The target is lipoate-protein ligase A from Pseudomonadota.

Target sequence: MIHVIAPDARADEDGCLSRACGGYSEESMSKHGEYKEPGGKLVVVDLVVSDGLLSEVRVSGDFFLEPDSALDVINTALSGSRADAGIDAWTATVRKALGDGTSLYGISAKGVAIAVDRALNGEHTP

Starting minibinder sequence: LELYKRVLIRLGEEAVRELRRRVPEVPPSRFDRALGSFREFVEEMESKSEVELALRVFRSVNRNSLGKEYYPDVDRVARNFTRRFYREIRRLQ

Predicted starting complex, target first:
Amino acid sequence: MIHVIAPDARADEDGCLSRACGGYSEESMSKHGEYKEPGGKLVVVDLVVSDGLLSEVRVSGDFFLEPDSALDVINTALSGSRADAGIDAWTATVRKALGDGTSLYGISAKGVAIAVDRALNGEHTP
Amino acid sequence: LELYKRVLIRLGEEAVRELRRRVPEVPPSRFDRALGSFREFVEEMESKSEVELALRVFRSVNRNSLGKEYYPDVDRVARNFTRRFYREIRRLQ
């Protein structure tokens, strides 16, 4: 009455069943970086690297930007940038996107780029 | 100028507490940092002409700290904060 399911062909599948649930975190792993300028405010960057590019960039923190739309401008400009471009390139990208007429309180374009770099270096991996 | 600073800080603290109640899933440290930045701005104010900027700073630091999905909550709280500030200043002068 008892059936034995130890055919050798099925033995290779044991560990697979629980892992084959497909719950593998094929996550677009969000990377996290933080930087606080001396005397400034905290900059937090969350991003994903996809195909060698920054994507889903979200800059946050306790800083002030004028006009209110400037944060979205930064996020959009950094998304699509090369992940290997480096701090100087990301700084230039942010500065170009902000243009004139944007006021930064407590942070700088370079500070944002440093936080991006820290996210990519994995100091705060998952 | 000191009266303005005191009222900004007091009502700002109350506004952040209201914001925390509205979005309890947000970690407390996000509110604390945003409030700290607002306080620092107010403490560095040199003129009453900076009050409108200070009120915008309150909204901005909370928006930037909480993130885009919470902008409606921040904006509501910030509008109420602004209204209460001018009402209180008028009453105290």

Every structure and binding outcome described here comes from computation rather than experiment.

The first variant carries Ser65Thr in the binder's third helix, where serine forms a backbone-to-backbone hydrogen bond with target Gly61. With this mutation, the binder is predicted to grip the target better. Threonine keeps that bond and adds another to the Gly61 backbone, which probably steadies the helix end. This variant becomes the reference, the best design so far, on which further mutations are made.

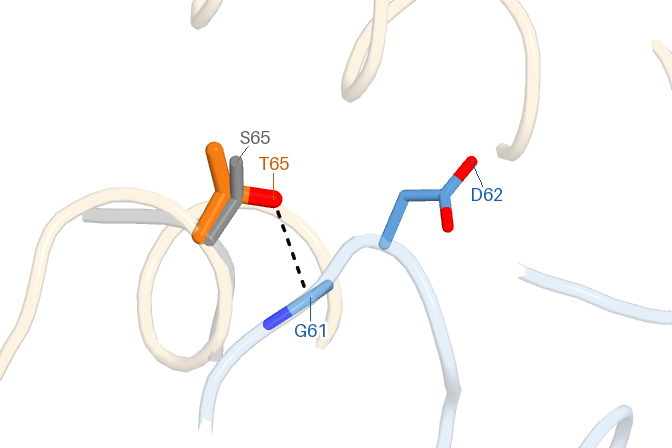
Ser65Thr beside target Gly61 and Asp62, with the old side chain gray, the new one orange and target residues blue. Here and below, any dashes link polar atoms that lie close in one sampled model; the discussion ignores those that don't recur across predictions.

Ser60Asn changes a binder residue that rests against target Phe64. Compared with the reference, it produces tighter predicted binding and is kept. Asparagine retains the Phe64 contact and hydrogen-bonds to the backbone of target Leu65, as serine does in the starting design but not after Ser65Thr. The longer amide side chain may reach this strand more easily.

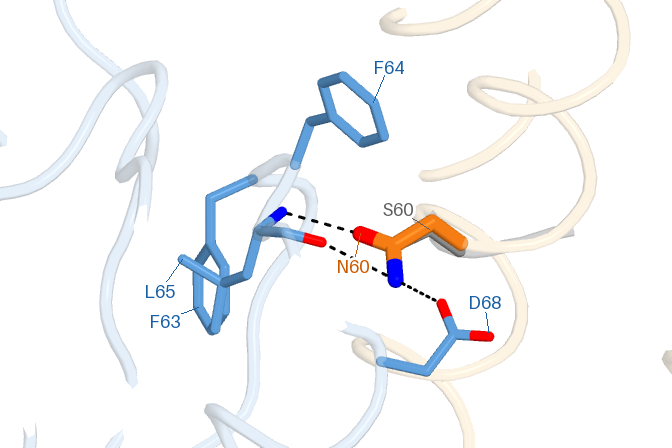
Ser60Asn with target Phe63, Phe64, Leu65 and Asp68.

Ser37Thr+Glu40His alters the binder's second helix, where Ser37 hydrogen-bonds to the side chain and backbone of target Asp62, and Glu40 forms a salt bridge with target Lys41. With both in place, modelled binding is far weaker than for the reference, and the pair is dropped. No reliable binding arrangement emerges. Crowding by threonine's methyl group or loss of the negative charge could be responsible, but this variant cannot separate them.

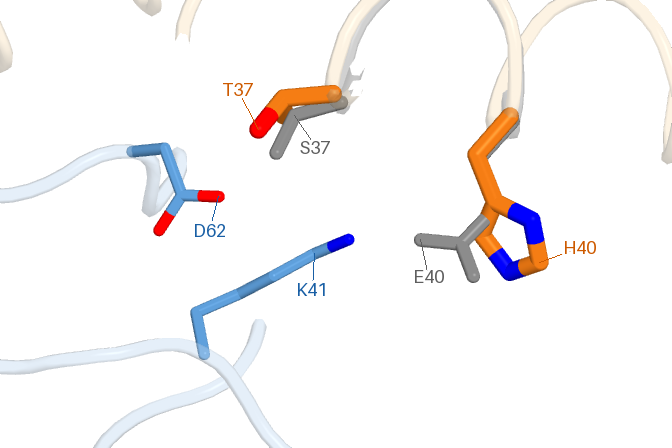
Ser37Thr+Glu40His overlaid on the reference pose, with target Lys41 and Asp62.

Arg33Phe replaces a second-helix arginine lying against target Leu42 and Asp62. The mutation is a large setback for predicted binding and is discarded. The binder cannot be placed with confidence, perhaps because a rigid, uncharged ring poorly replaces a flexible, positive side chain beside an aspartate.

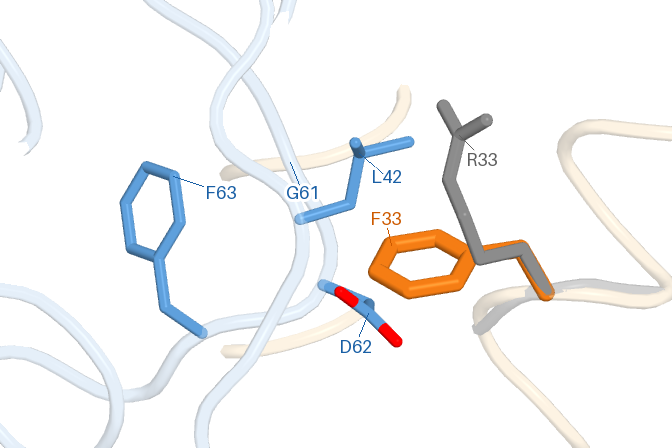
Arg33Phe overlaid on the reference pose, with target Leu42, Gly61, Asp62 and Phe63.

Val61Ile enlarges a third-helix residue that touches target Asp62 and Phe64. With isoleucine, the binder is expected to hold the target better, and this becomes the reference. The new side chain meets Asp62 but makes no steady contact with Phe64 in this model, so the contacts do not explain the gain.

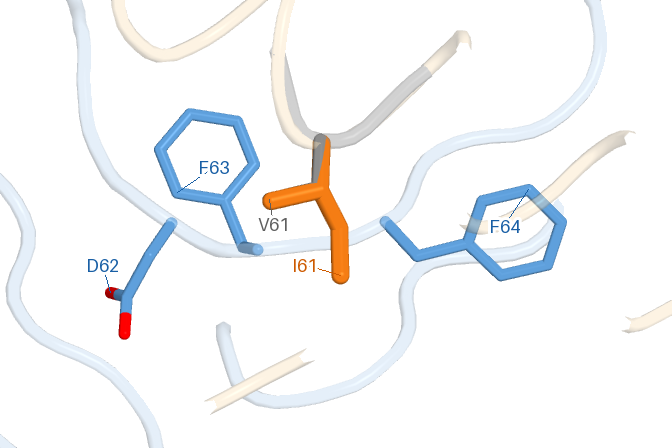
Val61Ile with target Asp62, Phe63 and Phe64.

Arg59Ala removes the third-helix side chain that forms a salt bridge with target Asp68. It produces looser computed binding than the reference, so arginine stays. Alanine makes no lasting contact with the target, suggesting that the charge pair contributes to recognition.

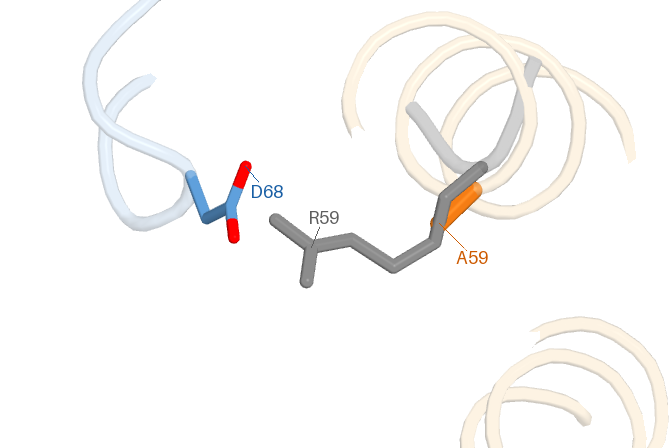
Arg59Ala beside target Asp68.

Lys48Pro changes a third-helix residue with no persistent target contact. With proline in place, predicted binding is weaker than for the reference, and lysine is retained. Proline does not engage the target either, so any explanation is indirect: its ring restricts the backbone and removes an amide hydrogen, which may disturb the helix.

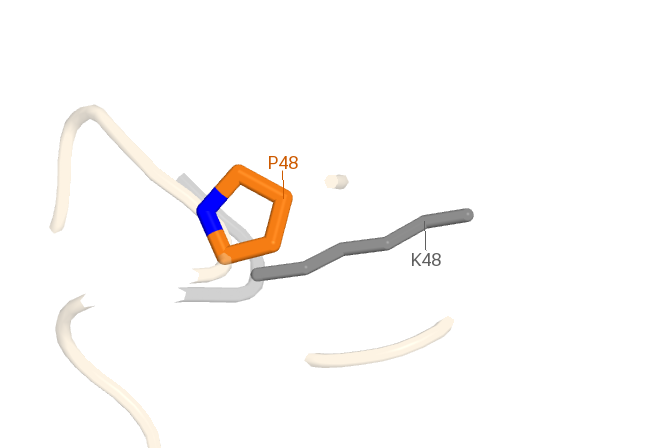
Lys48Pro in the binder, with no target residue close enough to draw.

Val26Gly+Lys68Arg changes two binder loop residues: Val26 has no steady target contact, and Lys68 only grazes target Asp72. The pair improves modelled binding and is carried forward. Glycine likewise stays clear of the target, and arginine still only brushes Asp72. The contacts leave the gain unexplained, and neither mutation can be credited alone.

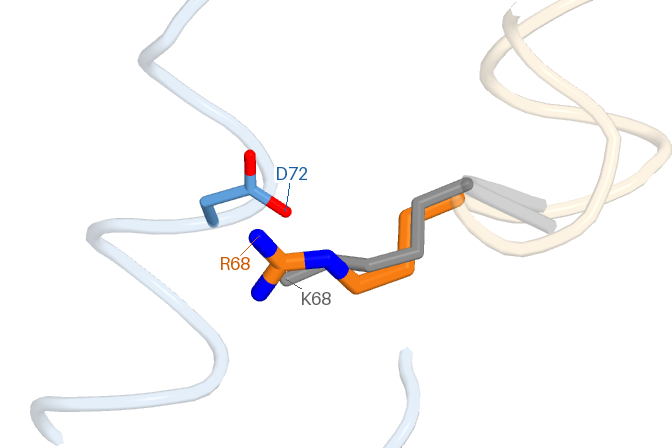
Lys68Arg beside target Asp72.

Leu53Val shortens a third-helix residue that lightly touches target Phe64. The binder is predicted to grip about as well as before, and the reference keeps leucine. Valine loses the glancing contact, which therefore seems to contribute little.

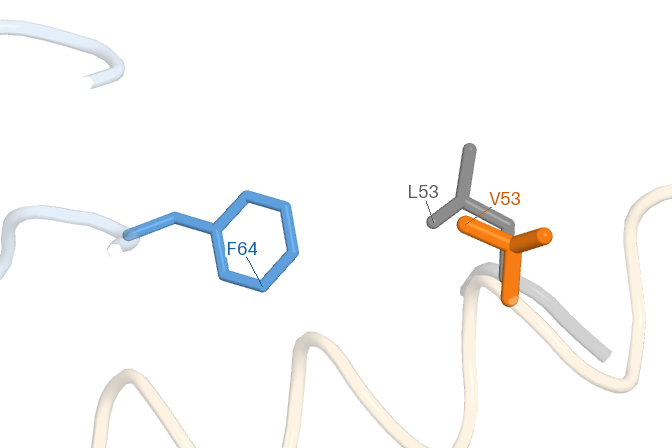
Leu53Val beside target Phe64.

Asn60Tyr replaces the binder asparagine that now lies against target Phe64 and hydrogen-bonds to the target's Leu65 backbone and Asp68. Compared with the reference, it produces far looser predicted binding and is rejected. No dependable pose is found. The bulky ring probably cannot fit where serine and asparagine do, or reproduce their close bonds to the strand.

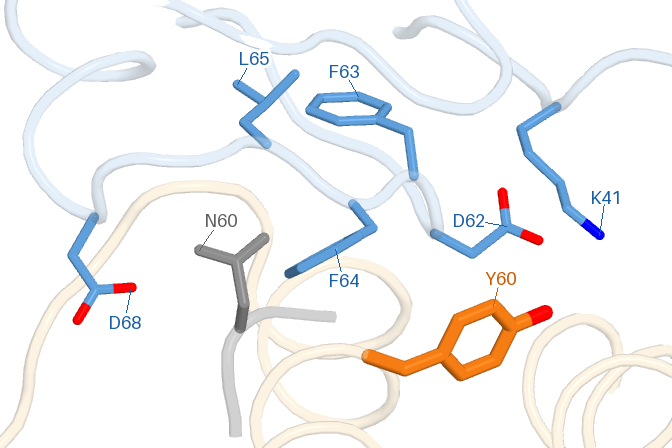
Asn60Tyr overlaid on the reference pose, with target residues including Phe64, Leu65 and Asp68.

Arg59Glu reverses the charge of the binder residue paired with target Asp68. With glutamate in place, computed binding is far weaker, and the reference stands. Glutamate finds no steady partner. Because the loss exceeds that with alanine, repulsion from Asp68 probably adds to the cost of the missing salt bridge.

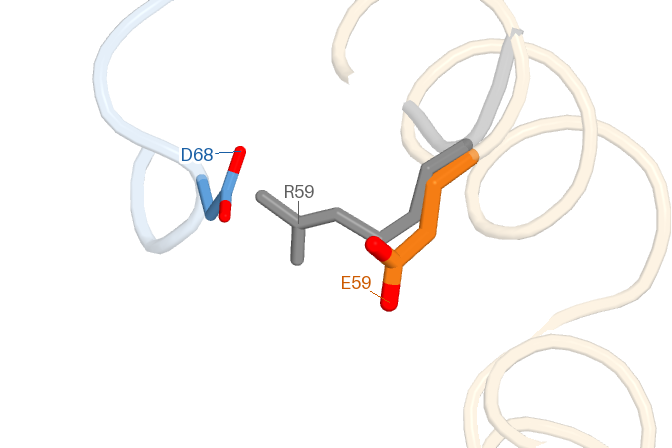
Arg59Glu beside target Asp68.

Asn64Gly removes a third-helix side chain that nestles against target Phe63 and Leu71 and hydrogen-bonds to the Phe63 backbone; the residue also bonds backbone to backbone with target Gly61. The mutation is a major setback for predicted binding and is not kept. The binder's placement becomes uncertain. Glycine can supply none of the side-chain interactions, and its flexibility may also loosen the helix.

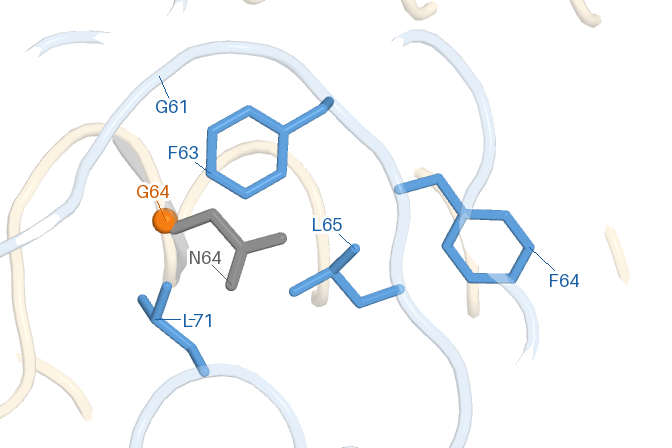
Asn64Gly overlaid on the reference pose, with target residues including Gly61, Phe63 and Leu71.

Ile61Gly strips away a binder side chain that, in the current reference, touches both target Asp62 and Phe64. The binder is expected to grip far worse, so isoleucine remains. No convincing complex is modelled, plausibly because glycine leaves a packing gap and weakens the helix.

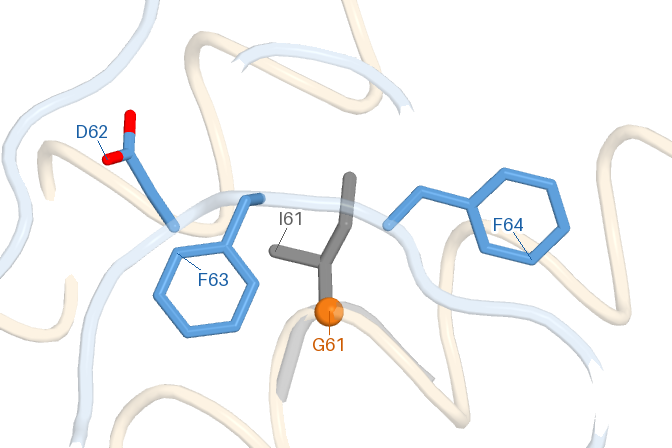
Ile61Gly overlaid on the reference pose, with target Asp62, Phe63 and Phe64.

Glu40Gly removes the binder carboxylate paired with target Lys41. It produces roughly equivalent predicted binding, and the reference is unchanged. Glycine has no stable target contact, and the binder shifts its pose. The salt bridge appears dispensable, although the shift may compensate for it. Lost charge alone is thus an unlikely explanation for Ser37Thr+Glu40His.

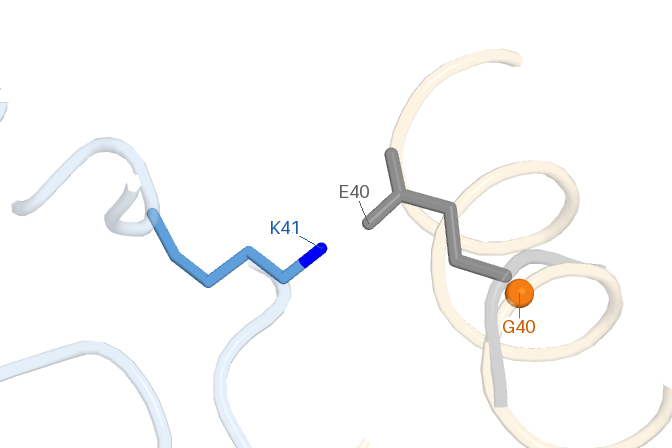
Glu40Gly beside target Lys41.

Ile61Val restores the binder's original residue where isoleucine meets target Asp62 and Phe64. With valine in place, modelled binding is about the same as for the reference, which keeps isoleucine. Valine touches both target residues too. Isoleucine's earlier advantage may depend on the surrounding sequence; here either branched side chain seems to supply the packing that glycine cannot.

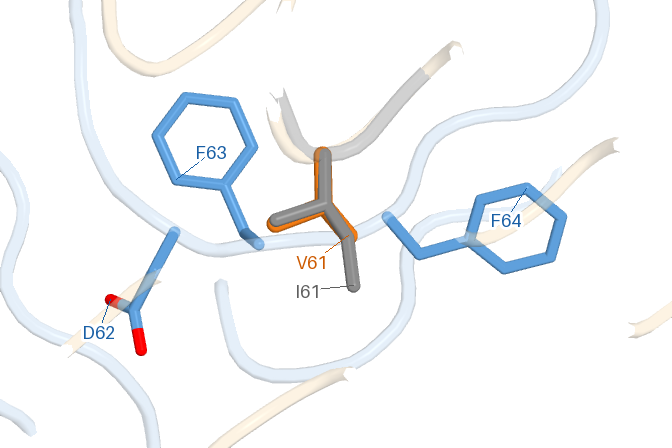
Ile61Val with target Asp62, Phe63 and Phe64, the reference binder overlaid on the variant's pose.

Ser37Glu replaces the binder serine that sits against target Asp62, hydrogen-bonding to its side chain and backbone and now also to target Lys41. The mutation is a severe setback for predicted binding and is discarded. No trustworthy pose results. Glutamate probably crowds the site and brings like charge against Asp62. A tight site would also fit the earlier variant containing threonine here, though that one carries a second mutation.

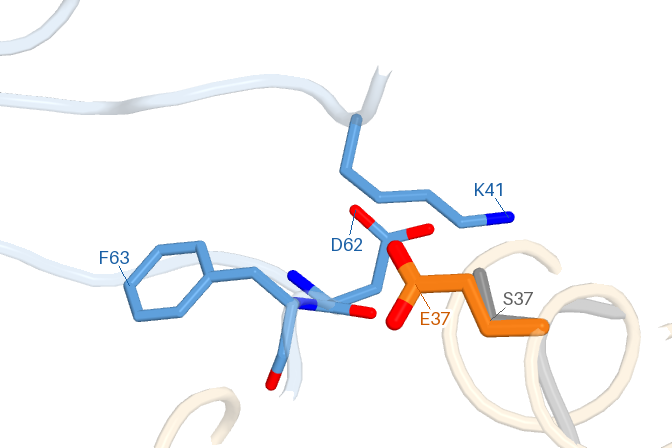
Ser37Glu overlaid on the reference pose, with target Lys41, Asp62 and Phe63.

The best design overall carries Val26Gly+Ser60Asn+Val61Ile+Ser65Thr+Lys68Arg. It is predicted to bind far better than the starting design, with a confidently modelled interface.

Final sequence: LELYKRVLIRLGEEAVRELRRRVPEGPPSRFDRALGSFREFVEEMESKSEVELALRVFRNINRNTLGREYYPDVDRVARNFTRRFYREIRRLQ

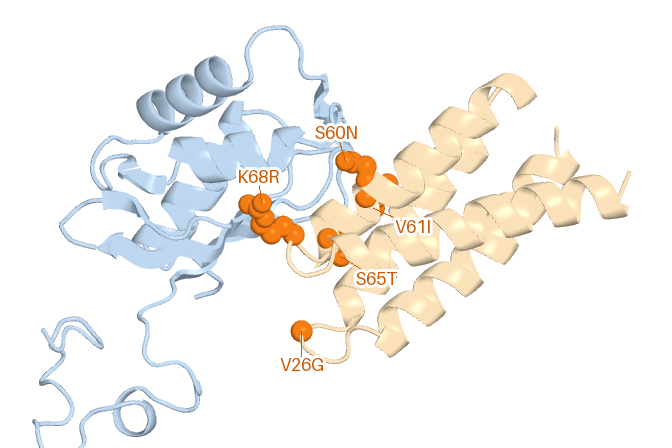
The final complex, with the target pale blue, the binder pale orange and side chains that differ from the start as orange spheres.

The predictions favor a binder that recognizes the target's Gly61 to Leu65 segment through hydrogen bonds to its backbone and close packing. On the binder's third helix, this means asparagine at 60 and 64, threonine at 65, and isoleucine or valine at 61. Binder Arg59 supplies a favored positive charge opposite target Asp68. Binder Val57 meets target Phe64 and binder Arg56 pairs with target Glu66, though neither is tested by mutation. On the second helix, the predictions favor small, polar Ser37 and long, positive Arg33 beside target Asp62.

Binder positions 40 and 53 tolerate the smaller residues tried singly, and the loop residues Gly26 and Arg68 are favored as a pair for unclear reasons. The predictions disfavor aromatic rings at binder positions 33 and 60, acidic residues at 37 and 59, glycine at 61 and 64, and proline at 48.